# Shaping a nanobody against a PilZ domain protein

The target is a PilZ domain-containing protein from Pseudomonadota, or possibly one domain of it: MQPIEHNYSEKRDFIRMKLDTPVTIRCEGRESVALCRDLSASGLLLEAQSELAPGDHLRVSIPSTHETLTGLELEARVVRCERLGPGRHSLGLSIVAIH

The starting binder is a 121-residue nanobody: EVKLVESGGGLVQPGGSLRLSCAASGRTDLINGMGWYRQTPGKQRDLVAGIASIGTTWYGDSVKGRFTISRDNTKNTVYLQMNSLKPEDTAVYYCAALVYRVGVRRLADYWGQGTQVTVSS

Predicted complex (target, then binder):
Amino acid sequence: MQPIEHNYSEKRDFIRMKLDTPVTIRCEGRESVALCRDLSASGLLLEAQSELAPGDHLRVSIPSTHETLTGLELEARVVRCERLGPGRHSLGLSIVAIH
Amino acid sequence: EVKLVESGGGLVQPGGSLRLSCAASGRTDLINGMGWYRQTPGKQRDLVAGIASIGTTWYGDSVKGRFTISRDNTKNTVYLQMNSLKPEDTAVYYCAALVYRVGVRRLADYWGQGTQVTVSS
């Protein structure tokens, strides 16, 4: 028996906000700064110095510039990592939880 | 608990201009960004423009240079100024917002009901 082959709705991912803002990432107790390119309901795209592998977990702290928001604290899983150049990696992340 | 209401659609001649408004109500403190998408029958919704709460803006390729998104800092309203309109811009325009849903601790897309824009040729 095959699962349903239809494309599931991607409505949750239609809005992709281009942040282009520095964020803090923490992986295994190590903290660094990355550039958050995009944020959506299910994921985010970062550019970082560190190479990470699919399946790795990290925390992402997205600061807020809005007076009524305290920012977002996310737990995310790496779904892909692409080298862009020396010390530059594109990280595609899925959001696991928001604190 | 966020509601989005579009206004400003209508019929306009090619080369004309229109200004759309999207008023957000409810828990607007949970909105992380807003934008405009458009849809023609039988097709998926296409990005028109977006604006993040931190001020970053972005545009779909087909409207860049003709459309401008803006936001009133004192209101929960975003605007889409559409200039140099073409028949290809005919569509239902939907306001959208990326909203944090506290109860389930997730971000989600919220949509308005849409407003028709028709550019007659």

The site includes a target loop running through Phe14, Ile15, Met17, Lys18 and Leu19, and a largely hydrophobic patch formed by the target's Leu39, Ser40, Ala41 and Ile98. All structures and binding effects here are computed predictions, not experimental findings.

Each step makes one or more swaps in the current lead, the best design so far. Residues belong to the binder unless assigned to the target, and numbering is sequential along each chain rather than following an antibody scheme.

## Around the target's Phe14 to Leu19 loop

Ile31 grazes target Leu69, Asn32 rests on target Met17, and Thr56 lies against target Lys18. Would p.Ile31Asp/p.Asn32Ile/p.Thr56Asp make a stronger or a weaker candidate? Far weaker, the prediction says. No reliable binding pose emerges, so there are no new contacts to help divide the blame.

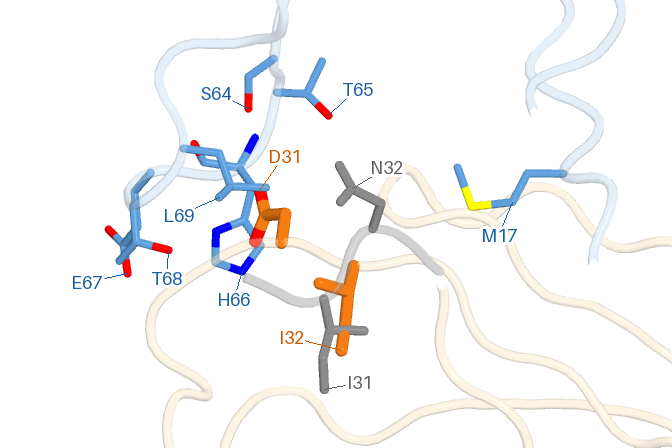
The p.Ile31Asp/p.Asn32Ile swaps laid onto the earlier pose, with old side chains gray, new ones orange and target residues, including Met17 and Leu69, blue. These views use one predicted model apiece and draw its polar contacts as dashes; the text counts only contacts that most of the models share.

Ile54 touches target Leu19, while Leu98 nestles among target Met17, Leu39, Ser40 and Ala41. Asp109 hydrogen-bonds to the backbone of target Phe14 and leans on target Ile15. Is it true that p.Ile54His/p.Leu98Val/p.Asp109Tyr binds more poorly than the current lead? Yes, it is predicted to be much poorer. The complex is left uncertain, perhaps because several supports change at once.

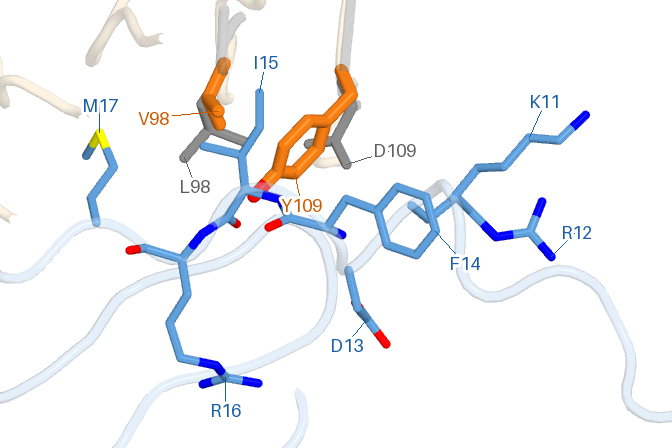
The p.Leu98Val/p.Asp109Tyr swaps laid onto the earlier pose, beside target Phe14, Ile15 and Met17.

Suppose p.Asp109Val were built, changing only that partner of target Phe14 and Ile15. Would it beat the current lead? Probably not; it is predicted to fall far short, with no convincing placement. Valine's side chain cannot form a hydrogen bond, which suggests that the link to the target backbone matters.

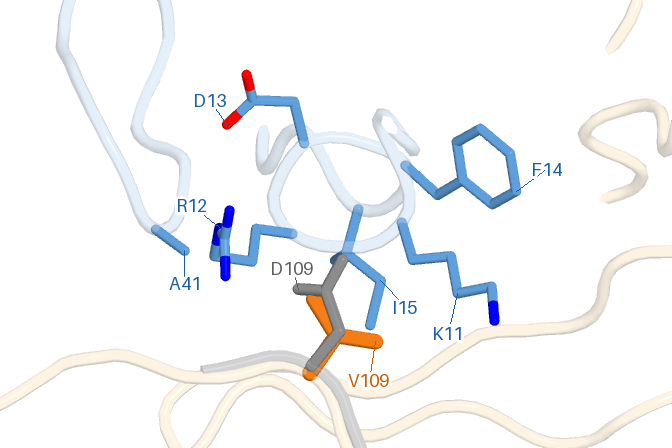
The p.Asp109Val swap laid onto the earlier pose, near target Phe14 and Ile15.

Asp29 skims target Thr68 and Leu69, Asn32 meets target Met17, and Leu98 sits between that methionine and the target's Leu39 patch. How does p.Asp29Asn/p.Asn32Ala/p.Leu98Ile affect the binder? It is expected to underperform badly, and its pose is unresolved. Isoleucine branches closer to the backbone than leucine and may fit poorly, but this step does not isolate it.

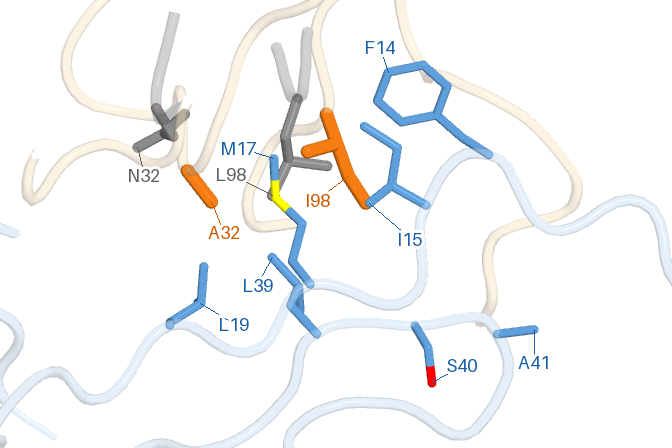
The p.Asn32Ala/p.Leu98Ile swaps with target Met17, Leu39, Ser40 and Ala41.

Would p.Asp109Leu, replacing the aspartate bonded to target Phe14, be a gain or a loss? A large predicted loss, without a dependable pose. Leucine has roughly aspartate's shape but lacks its charge and oxygens, so shape alone seems insufficient.

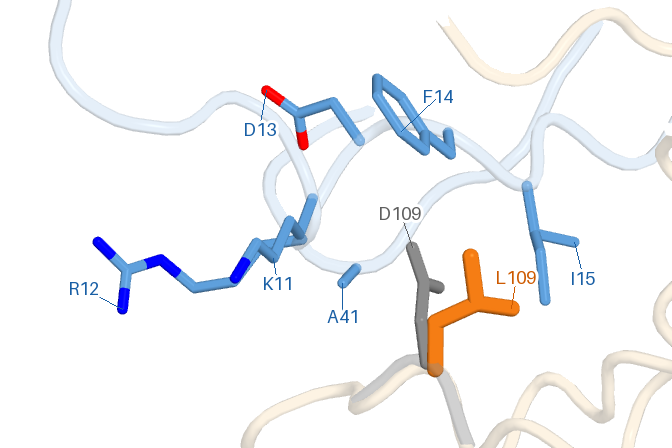
The p.Asp109Leu swap laid onto the earlier pose, near target Phe14 and Ile15.

Thr56 in CDR2 lies against target Lys18. Is p.Thr56Asp alone a stronger or a weaker candidate? Much weaker, as modelled, with no clear docking position. An acid beside a lysine looks attractive, but aspartate is costly to pull out of water and lacks threonine's methyl group. Either could outweigh the attraction.

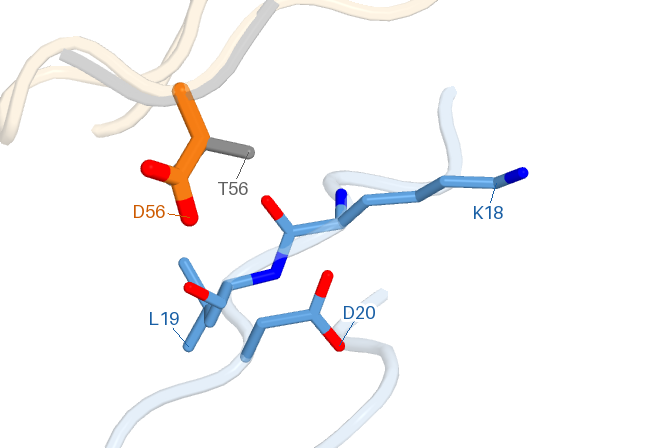
The p.Thr56Asp swap laid onto the earlier pose, beside target Lys18, Leu19 and Asp20.

Trp58 covers target Met17 and Lys18, Leu107 contacts target Leu39, Ala41 and Ile98, and Asp109 holds the target's Phe14 backbone. Does p.Trp58Met/p.Leu107Ile/p.Asp109Val bind more poorly than the current lead? Yes, by a wide predicted margin, and no trustworthy pose appears. The Asp109 swap is damaging enough alone, so this says little about the other two.

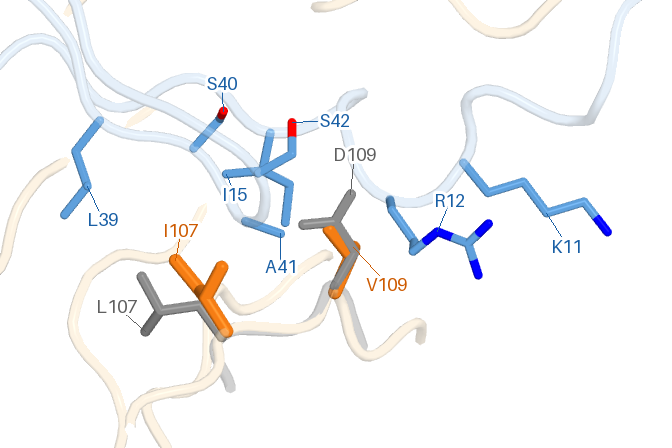
The p.Leu107Ile/p.Asp109Val swaps laid onto the earlier pose, with target Ile15, Leu39 and Ala41.

If p.Thr56Met replaced the threonine beside target Lys18, would it beat the current lead? Probably not; its computed binding is far worse. The variant finds no settled pose, possibly because a long side chain without a hydroxyl is a poor substitute for threonine in this arrangement.

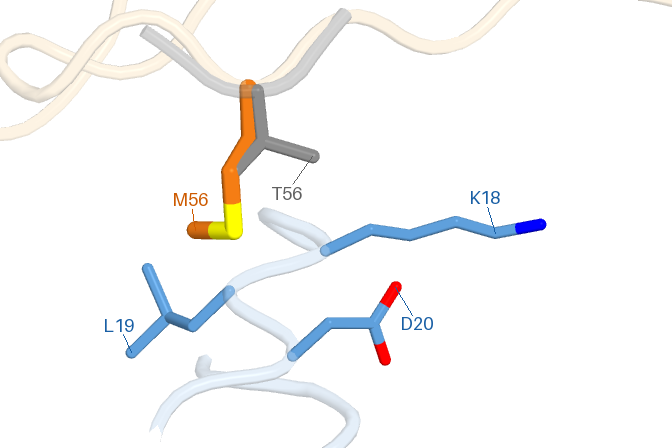
The p.Thr56Met swap laid onto the earlier pose, beside target Lys18, Leu19 and Asp20.

## CDR3 beside the target's Ile15 and Ile98

Ala97 makes only glancing contact with target Ile15. How does p.Ala97Leu compare with the current lead? It is predicted to do far worse, with no credible complex. That faint contact does not explain the drop, though a bulkier residue might disturb the base of CDR3.

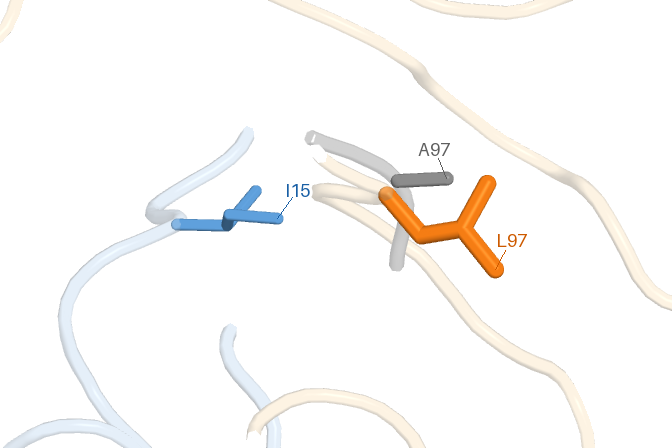
The p.Ala97Leu swap laid onto the earlier pose, next to target Ile15.

Would p.Ala97Arg, at the same spot bordering target Ile15, be a gain or a loss? A heavy loss in the model, again without a reliable pose. Both a greasy and a charged replacement fare badly, making size the likelier problem.

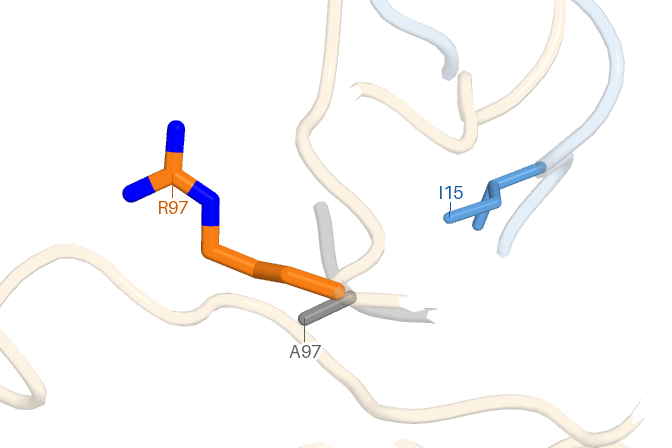
The p.Ala97Arg swap laid onto the earlier pose, next to target Ile15.

Tyr100 rests against target Ile98. Does p.Tyr100Trp make a stronger or a weaker candidate? A far weaker one, by prediction. Its placement is uncertain, and the double ring may be too large for this edge of the patch.

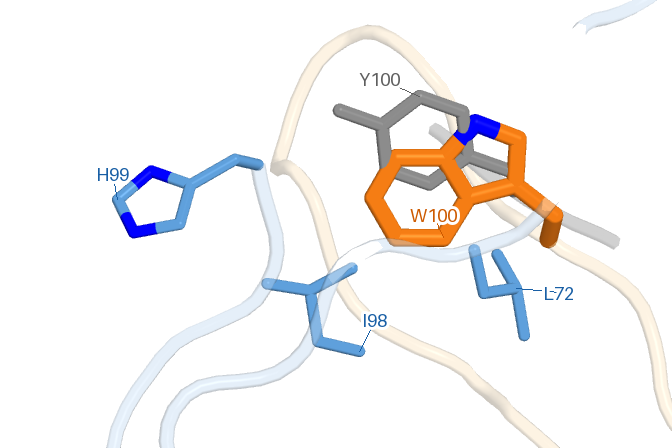
The p.Tyr100Trp swap with target Leu72, Ile98 and His99.

## CDR2 along the target's Met17 to Asp20

Trp58 spreads over target Met17 and Lys18. Is it true that p.Trp58Met alone binds more poorly? No, it is predicted to bind more strongly, and it becomes the current lead.

Met58 keeps both partners while the pose shifts. Thr56 gains packing against target Leu19 and Trp111 against target Ile15, while Asn32 eases away from target Met17. A flexible methionine may let the surfaces settle together in a way the rigid ring does not.

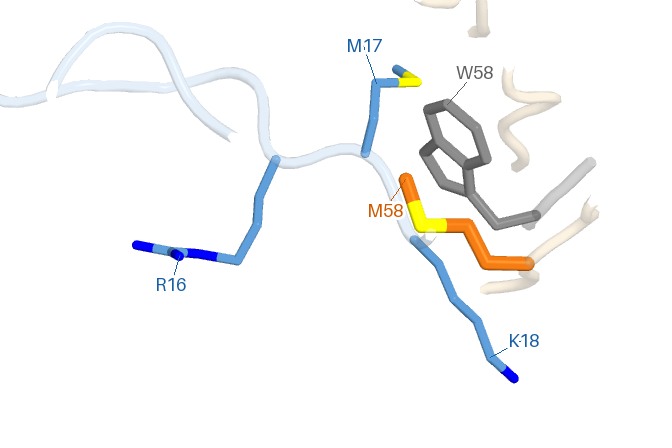
The p.Trp58Met swap with target Arg16, Met17 and Lys18.

Thr56 now touches target Lys18 and Leu19 and hydrogen-bonds to the latter's backbone. Would p.Thr56Ile, if built, beat the current lead? Probably not; it is modelled as much worse. Ile56 contacts target Leu19 and Asp20, and Ile54 loses a contact with target Thr21. Losing the hydroxyl's hydrogen bond is a plausible cost in this pose.

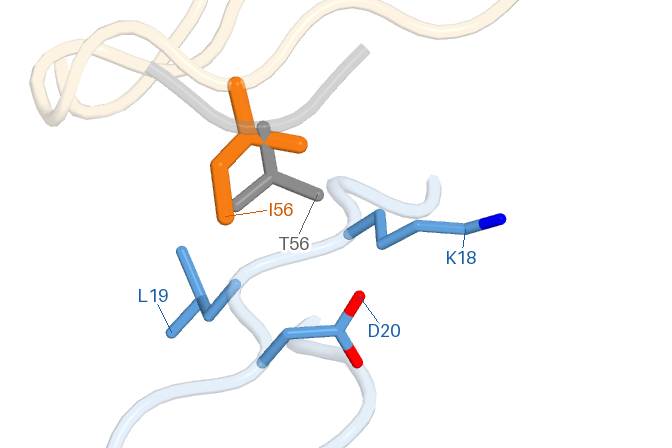
The p.Thr56Ile swap with target Lys18, Leu19 and Asp20.

## The target's Leu39, Leu72 and Ile98 patch

Gly33 brushes target Met17, Leu98 contacts target Met17 and Leu39 through Ala41, and Tyr100 now reaches target Leu72 and Ile98. What does p.Gly33Val/p.Leu98Val/p.Tyr100Trp do to the binder? It is expected to trail the current lead by a long way, with no well-defined pose. Trp100 is a suspect, given its earlier result alone, but either valine could contribute.

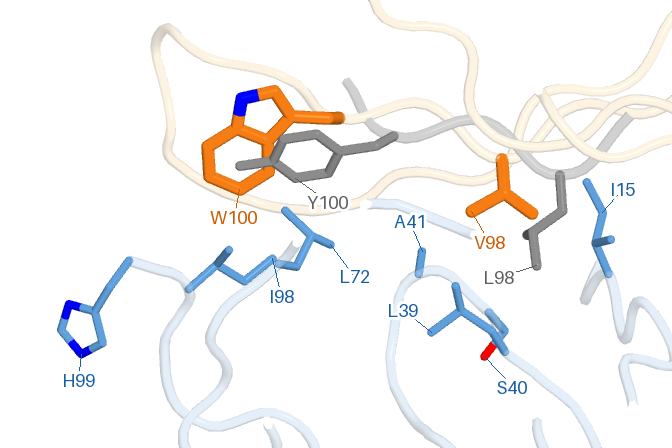
The p.Leu98Val/p.Tyr100Trp swaps with target Leu39, Ala41, Leu72 and Ile98.

Would p.Tyr100Phe, removing the hydroxyl from the ring against target Leu72 and Ile98, be a gain or a loss? A predicted gain, and it joins Met58 in the current lead. Phe100 keeps the contact with target Ile98 but not Leu72. The contacts do not explain the improvement, though a less polar ring may suit these hydrophobic surroundings.

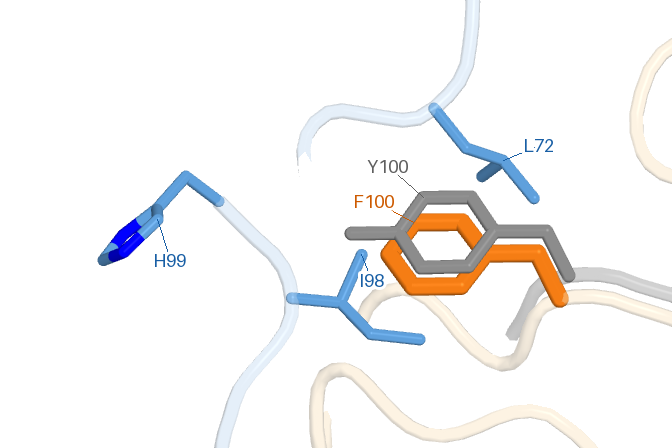
The p.Tyr100Phe swap with target Leu72, Ile98 and His99.

Asn32 only just reaches target Met17 and Leu72. Thr56 still meets target Lys18 and bonds to the target's Leu19 backbone, while Leu107 contacts target Leu39, Ala41, Leu72 and Ile98. Is p.Asn32Leu/p.Thr56Ile/p.Leu107Ile a stronger or a weaker candidate? Stronger, the model suggests, and all three swaps are carried forward.

The binder changes position. Leu32 settles against target Leu39, Leu72 and Ile98, Ile56 against target Leu19, Thr21 and Thr65, and Ile107 against target Ala41 and Ile95. Ile54 leaves target Leu19 and Thr21 for target Ile62 and Ser64, adding a backbone-to-backbone hydrogen bond with target Thr65. Met58 lets go of target Lys18.

Leu32 thus takes over much of the hydrophobic surface that Leu107 covered. Ile56, harmful alone, may be acceptable because its surroundings change. No single swap can claim the credit.

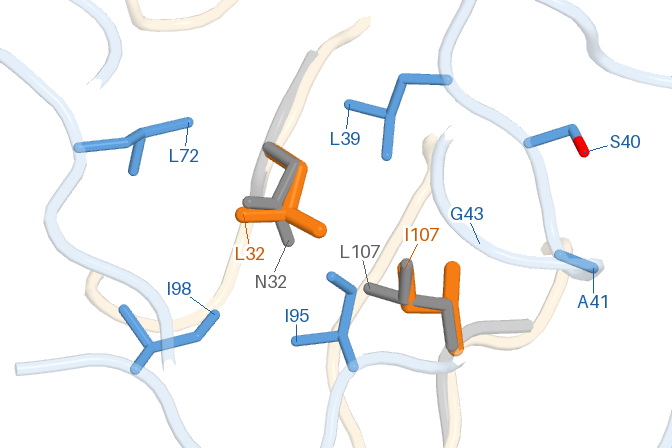
The p.Asn32Leu/p.Leu107Ile swaps, with the old binder laid onto the new pose, near target Leu39, Ala41, Leu72, Ile95 and Ile98.

## The CDR2 turn and the base of CDR3

Gly55 lightly touches target Thr65 and Leu69. Does p.Gly55Tyr bind more poorly than the current lead? Yes, predicted binding is worse. Tyr55 finds no consistent partner, and Ile54 loses its contact with target Ser64. Glycine's backbone freedom may help this turn position its neighbor.

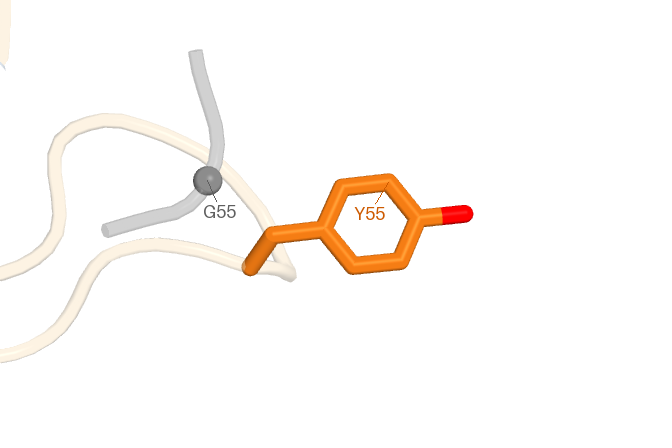
The p.Gly55Tyr swap, with the old binder laid onto the new pose and no target residue close enough to draw.

Asp109 still bonds to the backbone of target Phe14 and touches target Ile15. Would p.Asp109Val, built on this version, beat the current lead? Probably not; it is predicted to fall far behind. Val109 keeps the contact with target Ile15 but loses the hydrogen bond. The pose shifts, separating Leu32 from target Ile98 and Ile54 from target Ser64 and Gly71. The aspartate appears to help align even distant parts of the interface.

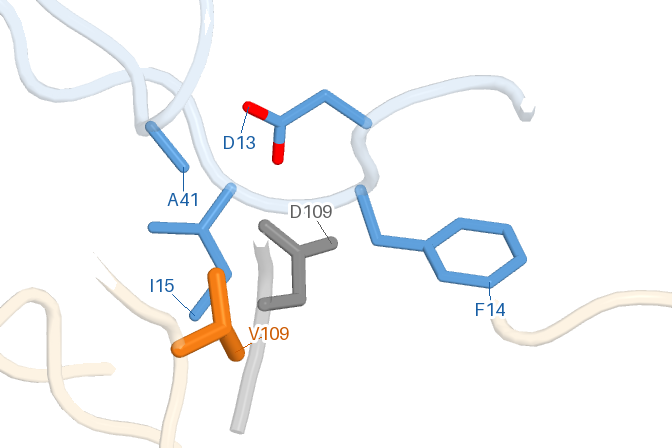
The p.Asp109Val swap with target Asp13, Phe14, Ile15 and Ala41.

## The whole interface

The best design carries p.Asn32Leu/p.Thr56Ile/p.Trp58Met/p.Tyr100Phe/p.Leu107Ile. It is predicted to bind far better than the start, with a confidently modelled interface.

Its sequence is: EVKLVESGGGLVQPGGSLRLSCAASGRTDLILGMGWYRQTPGKQRDLVAGIASIGITMYGDSVKGRFTISRDNTKNTVYLQMNSLKPEDTAVYYCAALVFRVGVRRIADYWGQGTQVTVSS

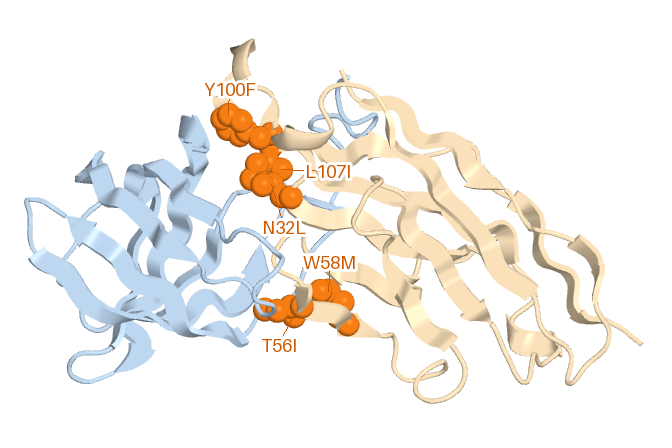
The final complex, with the target pale blue, the binder pale orange and side chains that differ from the start as orange spheres.

The predictions favor a binder that hydrogen-bonds to the target's backbone. Asp109 and Tyr37 both engage target Phe14, Tyr37 also reaches target Arg16, and Ile54 and Arg105 bond to target Thr65 and Val96, respectively. Around the target's Phe14 and Ile15, nonpolar packing comes from Tyr37, Ala96, Leu98 and Trp111.

They also favor moderately sized hydrophobic side chains: a flexible Met58 on target Met17, and Phe100 along target Ile95 to Ile98. Leu32, Ile56 and Ile107 are favored as a set, covering the target's Leu39 patch and its Leu19 and Thr21. Without that set, threonine is the best residue tried at binder position 56.

In the binder, the predictions argue against giving up aspartate at 109, adding bulk at 55 or 97, or enlarging the ring at 100 to tryptophan. Keeping Leu98 also looks prudent, although its replacements appear only alongside other swaps.